# Mutations at a nanobody interface with a nucleotidyl transferase domain protein

The target is a polymerase nucleotidyl transferase domain-containing protein from the Bacteroidota/Chlorobiota group.

Target sequence: MDLLNKHSKELKTFCKANKIRKLSLFGSYLKSTYNENSDIDLLVQFEDDSGYGLLDIARIERELSEIIGKKVDLRTVDELSRYFRGTIVKEAKVKYEAE

Starting nanobody (VHH): DVQLVESGGGVVQPGGSLRLSCVASGYTSGISVMGWYRQAPGKEREKVAHILKVGVMVYADSAKGRFTISRDESKNTVYLQMNSLRPEDTAAYYCRARDSYSNIEYWGQGTLVTVSS

Predicted complex (target, then binder):
């Protein structure tokens, strides 16, 4: 069962309220290495004018964890390794995108 | 530091209703999530419902359609309206709050709900 699909309505409301343009699933949850102790790896892109700092991103990560019911590891596209960034973005599964 | 005080528990017949309240006091400005857990005798504590500061509400499957979480920010109070109660809802109900910036978690003392004939 895809935990993010279970909470799609809540995630949509949350993303709109927090100026999230795109939220995608990547990492171990997409691969056969996932287990019940694994974090949920989410890739986030914020609206250009969000003005979020590290504390805001940490808050959003923790609040997403509360919605999904699992520990979320939230990463921005810019903080991904330049070596792997293109592959990760291509393979990530989009769960929310602003219109 | 934050203190959470639950109230509204009691004994009710199956099909009945109860409204739980949780009042938060102290330094509450950083609290971004409030809600309810419950623990039945011999069982692990489980999530019931949570409400985020932005208004997002999350319910456990066992609560959907029967329980409604709400908040009165002017009173720093979160409510759990429990309708169509069943014997399996019998548990101690605990208020929980989290400051999502500091990641500090707060718990109330619990209020007992008993659903029996």
């Amino acid at each position: 069962m895809d935990l993010l699909n279970k909470h799609s309505k809540e995630l949509k409301t949350f993303c709109k309220a927090n100026k999230i343009r795109k939220l995608s699933l990547f990492g171990s949850y997409l691969k056969s290495t996932y287990n019940e102790n694994s974090d949920i790896d989410l890739l986030v892109q914020f609206e250009d004018d969000s003005g979020y700092g590290l504390l805001d991103i940490a808050r959003i990560e923790r609040e997403l964890s509360e919605i999904i019911g699992k520990k979320v590891d939230l990463r921005t596209v810019d903080e991904l390794s330049r070596y792997f960034r293109g592959t990760i973005v291509k393979e990530a599964k989009v769960k929310y995108e602003a219109e | 530091d934050v203190q959470l005080v639950e109230s509204g528990g009691g004994v009710v017949q199956p099909g009945g209703s109860l409204r739980l309240s949780c009042v938060a006091s102290g330094y509450t400005s950083g609290i971004s999530v409030m809600g309810w857990y419950r623990q039945a005798p011999g069982k692990e504590r489980e999530k019931v419902a949570h409400i985020l500061k932005v208004g997002v509400m999350v319910y456990a499957d066992s609560a959907k359609g029967r329980f409604t979480i709400s908040r009165d920010e002017s009173k720093n109070t979160v409510y759990l309206q429990m309708n169509s109660l069943r014997p399996e809802d019998t548990a101690a109900y605990y208020c929980r709050a989290r400051d999502s910036y500091s990641n500090i978690e707060y718990w109330g003392q619990g209020t007992l709900v008993t659903v029996s004939s």

The site is helical and has a nonpolar part and a charged part. The nanobody's CDR2 covers target Phe14, Ala17 and Ile67, while CDR3 meets target Leu55, Arg59, Arg62, Glu63 and Glu66, the last two also reached by CDR1. Residues are numbered sequentially along each chain, not by an antibody scheme.

All structures and binding effects are computed, and none is measured. Every mutation is in the nanobody, and each mutant is compared with the template, the best design up to that point.

## 1. Glutamate at position 56

Val56→Glu is predicted to weaken binding greatly. In the template, this CDR2 valine nestles among target Glu10, Thr13, Phe14 and Ile67. The mutant cannot be placed reliably on the target, so its contacts are unknown. Glutamate would bring a charge into a largely nonpolar spot beside the acidic Glu10, a plausible cause of the loss.

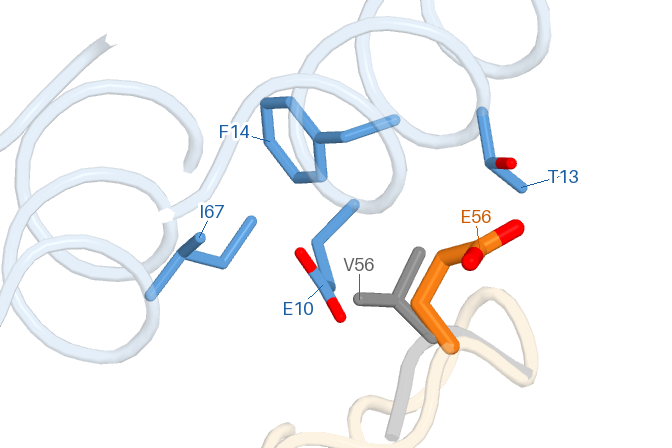
Val56→Glu, laid onto the template's pose near target Glu10, Thr13, Phe14 and Ile67, with the old side chain gray, the new one orange and target residues blue. Dashes in these pictures mark polar contacts in a single prediction; the text follows the consensus of the predictions, so the two can differ.

## 2. Proline at position 56

With Val56→Pro, predicted affinity falls sharply, and no dependable binding mode emerges. Proline is uncharged, but it constrains the backbone and removes an amide hydrogen. Taken with the glutamate result, this suggests that the patch around target Phe14 and Ile67 needs both a nonpolar side chain and a suitable loop shape.

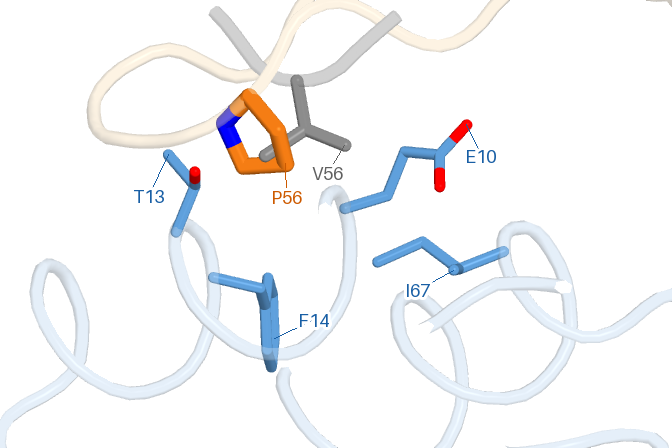
Val56→Pro beside target Glu10, Thr13, Phe14 and Ile67.

## 3. Positions 33, 100 and 102

Val33→His + Ser100→Glu + Ser102→Gln comes out far behind in the prediction. In the template, CDR1 Val33 touches target Glu66, while CDR3 Ser100 lies against target Arg59 and Glu63 and makes a backbone hydrogen bond with Arg62, which Ser102 only grazes. The mutant's placement is uncertain. A glutamate at 100 might be repelled by Glu63, but the three effects cannot be separated.

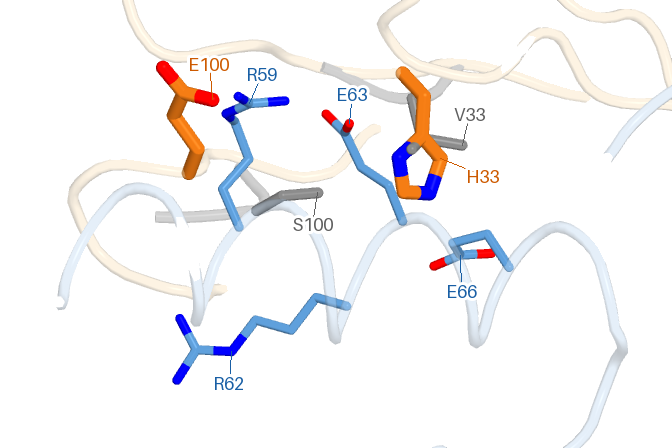
Ser100→Glu and Val33→His, laid onto the template's pose near target Arg59, Arg62, Glu63 and Glu66.

## 4. Leucine at position 54

Val54→Leu makes the modelled interaction much weaker. The CDR2 valine rests against target Ala17, and the leucine mutant yields no trustworthy complex. Both side chains are nonpolar, so shape is the likelier issue: leucine is longer and branches farther from the backbone, and may not fit at this close approach.

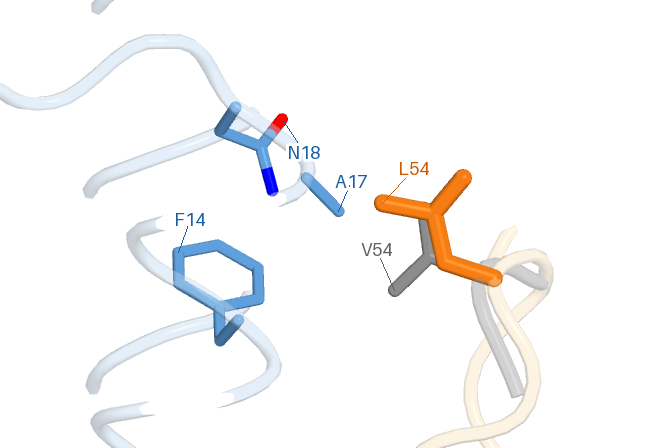
Val54→Leu near target Phe14, Ala17 and Asn18.

## 5. Positions 33, 96 and 103

Val33→Ser + Arg96→Tyr + Asn103→Asp leaves predicted affinity about level, and the template is kept. Ser33 replaces a nonpolar contact with target Glu66 by a hydrogen bond. In CDR3, Tyr96 hardly reaches Glu66, with which the arginine formed a salt bridge, while Asp103 adds a salt bridge to target Arg62. Gains and losses may cancel, or each may be small.

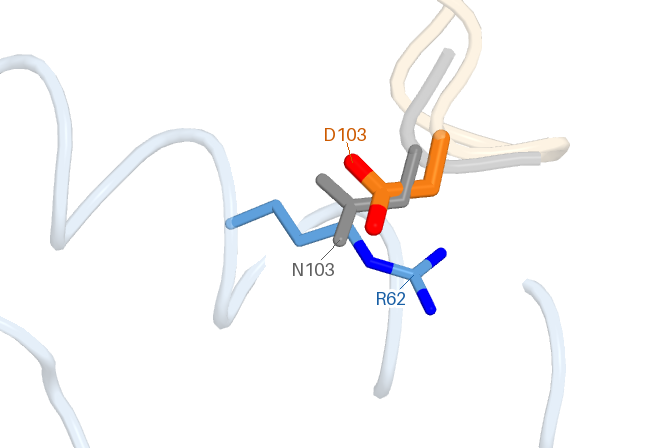
Asn103→Asp beside target Arg62.

## 6. Positions 33, 100 and 101

For Val33→Ile + Ser100→Arg + Tyr101→Ile, the modelled interaction gets much weaker. The template's CDR3 Tyr101 lies along target Leu55 and Arg59 and hydrogen bonds to Arg59. Isoleucine has no polar group for that bond, and an arginine at 100 would sit near target Arg59 and Arg62. Without a reliable structure these remain possibilities, as does an effect of Ile33 near target Glu66.

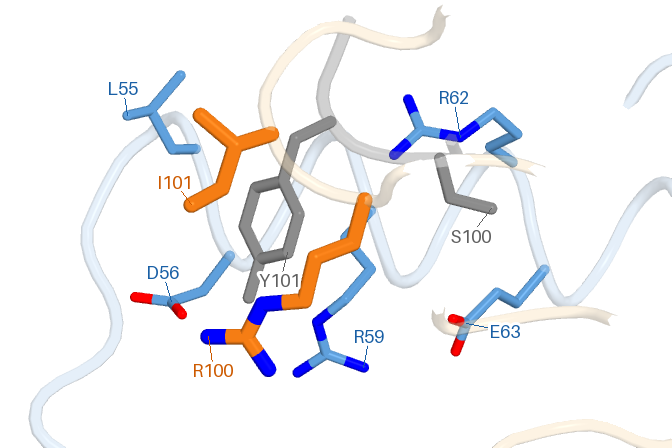
Ser100→Arg and Tyr101→Ile near target Leu55, Asp56, Arg59, Arg62 and Glu63.

## 7. Arginine at position 101

Tyr101→Arg is predicted to strengthen binding, and the mutant becomes the template. The arginine keeps the contact with target Leu55 and the backbone hydrogen bond with Arg62, and forms a new salt bridge with target Asp56. It gives up the tyrosine's interactions with Arg59 and brings a like charge close to that residue. Here the new ion pair appears to outweigh those costs.

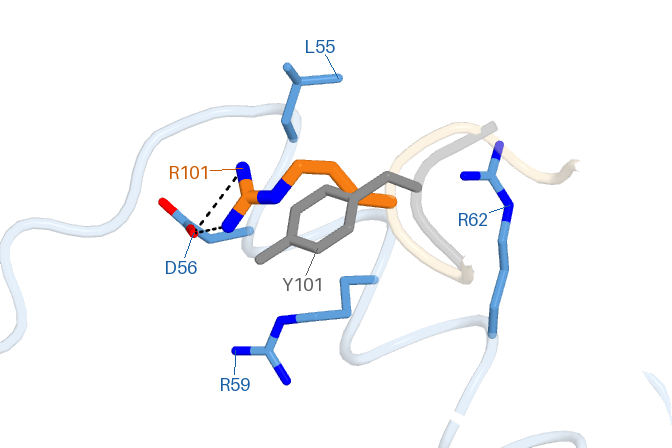
Tyr101→Arg among target Leu55, Asp56, Arg59 and Arg62.

## 8. Phenylalanine at position 98

With Arg98→Phe, predicted affinity rises, and the mutation is carried forward alongside Arg101. The old CDR3 arginine formed a salt bridge with target Glu66 but sat close to the positive Arg62. Phenylalanine lies against both side chains without carrying a charge, and relief of that repulsion probably helps. Elsewhere, the nanobody's Ser100 gains a hydrogen bond to target Glu63, and Val33 loses touch with Glu66.

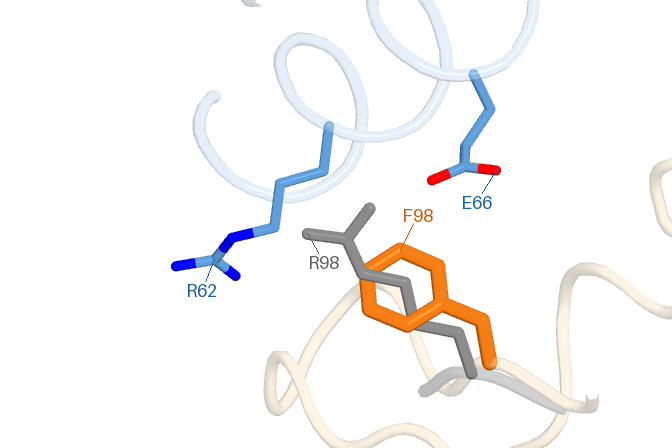
Arg98→Phe beside target Arg62 and Glu66.

## 9. Positions 98, 100 and 101

Phe98→Leu + Ser100→Lys + Arg101→Asp lowers predicted affinity steeply. Leu98 retains target Glu66 but not Arg62, and Lys100 trades the serine's contacts with Glu63 for one with Arg59. Asp101 loses target Leu55, the Asp56 salt bridge and the backbone bond with Arg62. The nanobody's Ser102 gains a backbone bond with Arg62 as Asn103 loses contact with it. The CDR3 interface is broadly eroded, with no single mutation identifiable as the cause.

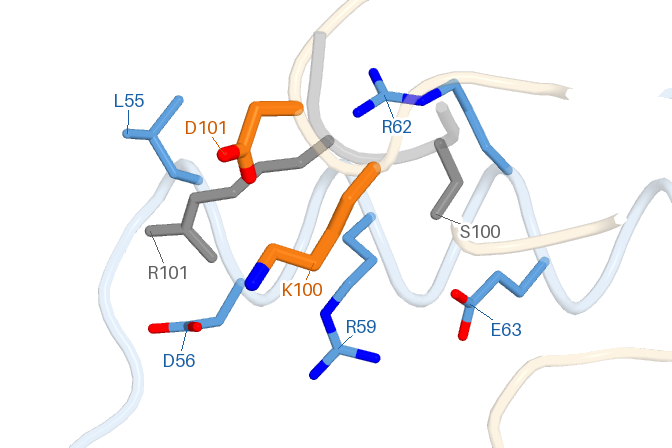
Ser100→Lys and Arg101→Asp near target Leu55, Asp56, Arg59, Arg62 and Glu63.

## 10. Positions 52, 57 and 101

Leu52→Tyr + Met57→Asn + Arg101→Trp is predicted to weaken binding severely, leaving the complex poorly defined. In the template, CDR2 Leu52 contacts target Phe14, Glu63 and Ile67, while Met57 just brushes Glu10. Tyrosine would add bulk and a hydroxyl near the nonpolar patch, and tryptophan cannot form a salt bridge with target Asp56. Any of the three changes could contribute.

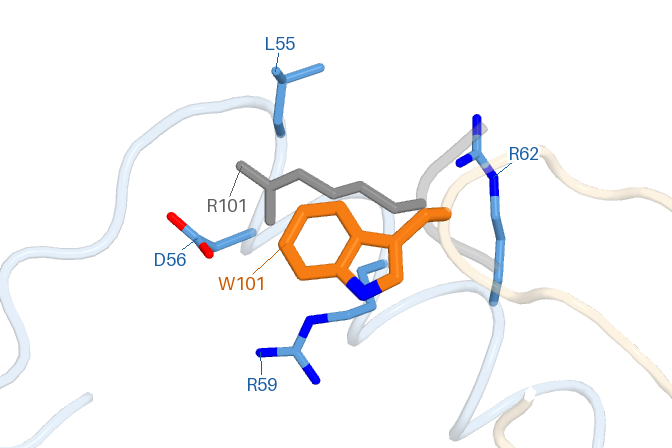
Arg101→Trp near target Leu55, Asp56, Arg59 and Arg62.

## 11. Tyrosine at position 101

Arg101→Tyr comes out roughly even in the prediction, so Arg101 stays. The restored tyrosine lies against target Leu55, Asp56 and Arg59, hydrogen bonds to the latter two, and keeps the backbone bond with Arg62. These contacts may compensate for the lost salt bridge. Arginine's earlier advantage thus seems to depend on context, since it is not seen with Phe98 present.

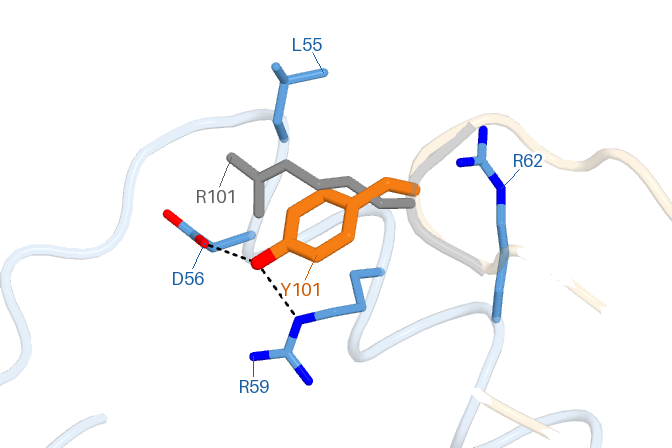
Arg101→Tyr among target Leu55, Asp56, Arg59 and Arg62.

## 12. Positions 50, 58 and 103

Under His50→Tyr + Val58→Ala + Asn103→Ser, the modelled interaction weakens greatly. CDR2 His50 hydrogen bonds to the backbone of target Glu66, whereas Tyr50 only skims Glu66 and Ile67. The shorter Ala58 loses the valine's contact with Ile67. Ser103 still touches target Arg62, and Arg101 gains contact with target Arg59. The lost contacts point toward CDR2, though no mutation is isolated.

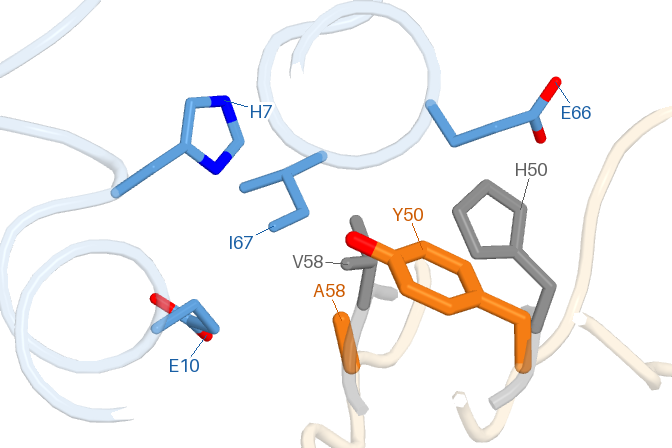
His50→Tyr and Val58→Ala near target His7, Glu10, Glu66 and Ile67.

## 13. Lysine at position 50

His50→Lys falls far behind the template in the prediction. The histidine's hydrogen bond to the backbone of target Glu66 has no known replacement, because the mutant cannot be positioned with confidence. A positive side chain would seem well suited to this acidic neighborhood, and the contacts do not explain the result.

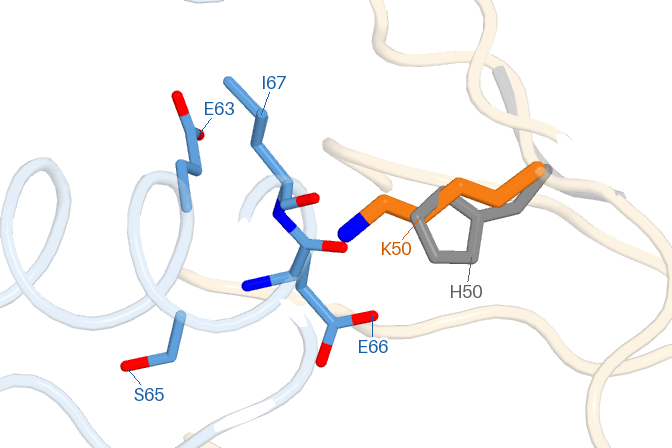
His50→Lys, laid onto the template's pose near target Glu63, Ser65, Glu66 and Ile67.

## 14. Positions 32, 50 and 52

Ser32→His + His50→Lys + Leu52→Phe makes the modelled interaction stronger, and all three mutations enter the template. In CDR1, His32 lies against target Arg59 and Glu63, where the serine by now barely reached Glu63. Lys50 preserves the hydrogen bond to the Glu66 backbone and adds a salt bridge with its side chain. Phe52 keeps target Glu63 and Ile67 and exchanges Phe14 for Glu66.

Because Lys50 alone is strongly unfavorable in the prediction, the gain depends on one or both of its companions. They may seat the loops so that the lysine can reach its partner.

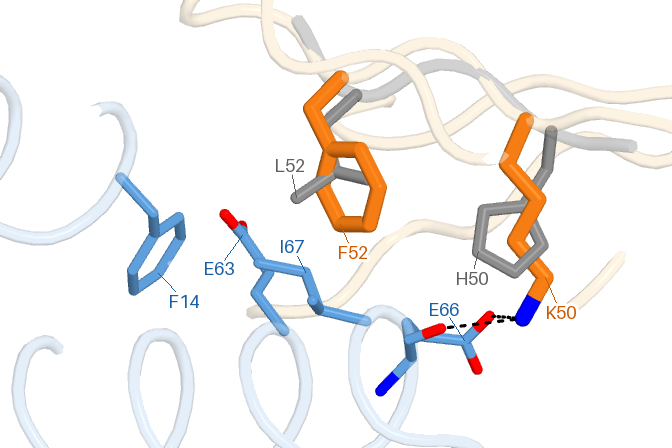
Leu52→Phe and His50→Lys near target Phe14, Glu63, Glu66 and Ile67.

## 15. Aspartate at position 103

Asn103→Asp has no clear effect on predicted binding and is not adopted. The aspartate keeps the contact with target Arg62 and adds a salt bridge, as in mutant 5. An ion pair can yield little when the cost of shedding water offsets the attraction, which may be the case here.

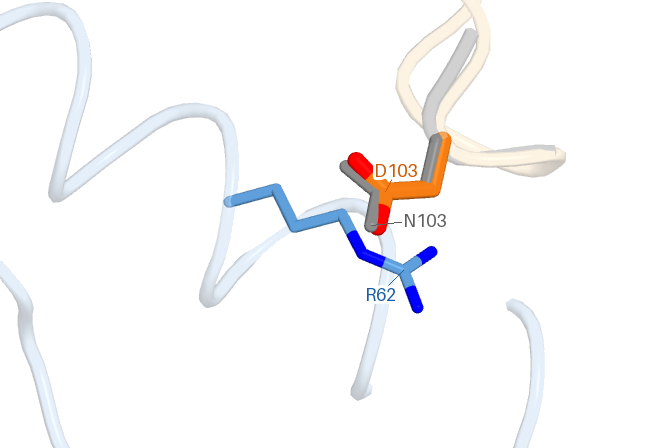
Asn103→Asp next to target Arg62.

## 16. Tyrosine at position 100

With Ser100→Tyr, predicted affinity falls. The tyrosine touches target Arg59 but loses the serine's hydrogen bond and close contact with Glu63, as well as the backbone bond with Arg62. Neighboring contacts shift too: His32 now hydrogen bonds to Glu63 instead of resting against it, Val33 replaces Phe98 against Glu66, and Arg101 loses its salt bridge with target Asp56. The large ring probably displaces a loop that sits closer with serine.

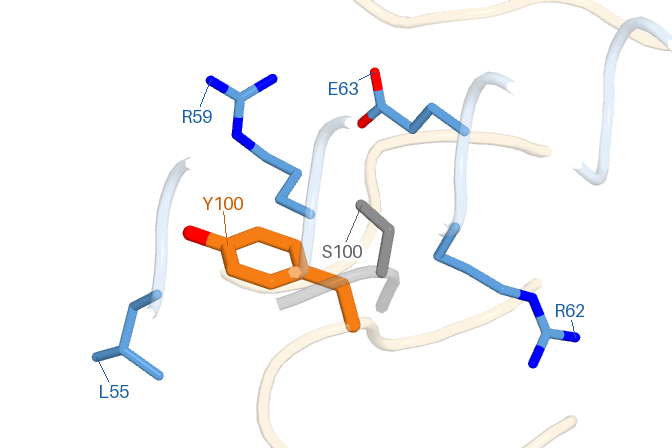
Ser100→Tyr near target Leu55, Arg59, Arg62 and Glu63.

## 17. Valine at position 52

Phe52→Val is predicted to weaken binding substantially. Valine still touches target Glu63 and Ile67 but no longer reaches Glu66. Lys50, Val54 and Arg101 pick up contacts with target Glu66, Phe14 and Arg59, respectively, while Arg101 leaves Leu55 and framework Asp61 loses its salt bridge with target Lys6. Such widespread changes suggest that the ring fills space that helps set the nanobody's position.

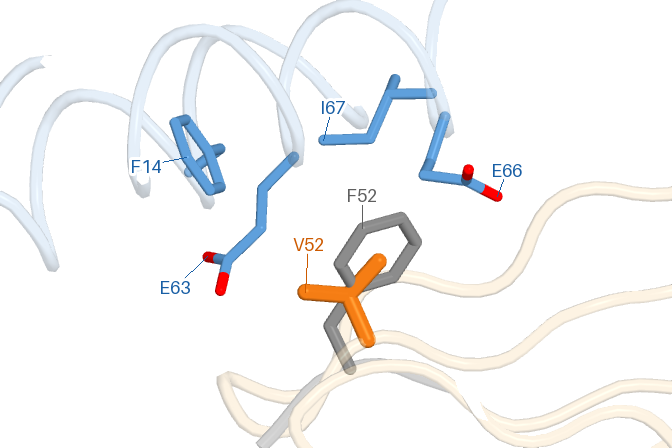
Phe52→Val near target Phe14, Glu63, Glu66 and Ile67.

## 18. Isoleucine at position 57

Met57→Ile leaves the modelled interaction essentially unchanged, and the template stands. Either side chain makes only glancing contact with target Glu10, consistent with a peripheral position in CDR2. The salt bridge between nanobody Asp61 and target Lys6 disappears without an evident penalty, so it probably contributes little.

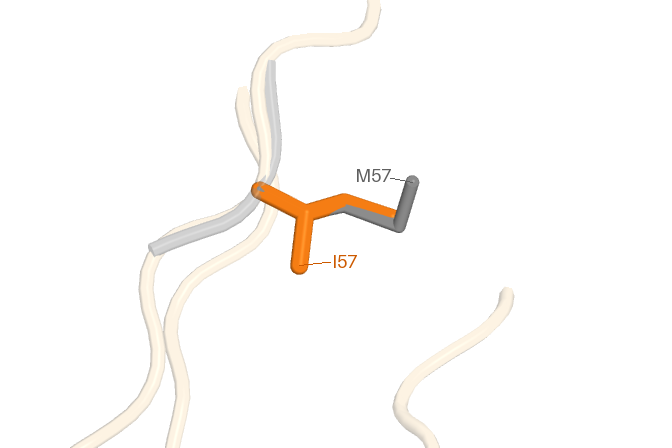
Met57→Ile, with no target residue close enough to be drawn.

## The resulting design

The best design is mutant 14, which carries Ser32→His + His50→Lys + Leu52→Phe + Arg98→Phe + Tyr101→Arg. It comes out far ahead of the starting nanobody in the prediction, with a confidently modelled interface.

Final sequence: DVQLVESGGGVVQPGGSLRLSCVASGYTSGIHVMGWYRQAPGKEREKVAKIFKVGVMVYADSAKGRFTISRDESKNTVYLQMNSLRPEDTAAYYCRAFDSRSNIEYWGQGTLVTVSS

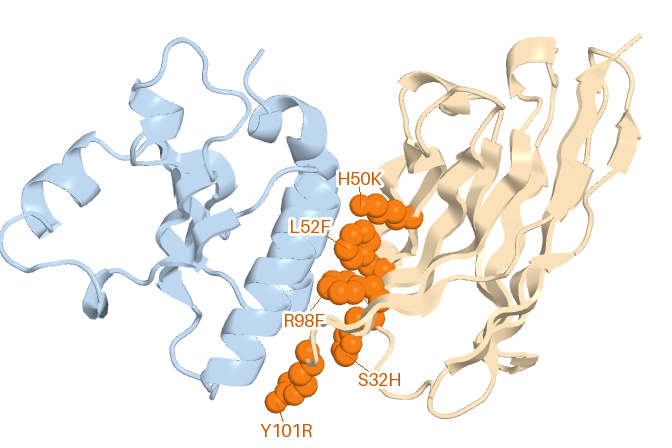
The whole final complex, with the target pale blue, the nanobody pale orange and the side chains that differ from the start as orange spheres.

## What the predictions favor

On the target's nonpolar patch of Phe14, Ala17 and Ile67, the predictions favor compact, branched side chains: the valines at nanobody positions 54 and 56, and possibly 58. Position 52 favors a large nonpolar residue, with phenylalanine spanning target Glu63, Glu66 and Ile67. Lysine at 50 pairs with target Glu66, but is favored only in the combination with His32 and Phe52.

On the charged face, position 98 favors an uncharged ring over arginine against target Arg62 and Glu66. Position 100 favors a small hydrogen-bonding residue beside target Glu63, and every mutant with a larger one there falls behind. Position 101 suits a long side chain with a polar tip, arginine or tyrosine, that lies along target Leu55 and reaches Asp56.

The changes to avoid are glutamate or proline at 56, leucine at 54, valine at 52, bulk at 100, and lysine at 50 on its own. An extra salt bridge from position 103 brings no predicted benefit, so charge pairing appears useful only where the surrounding side chains also fit.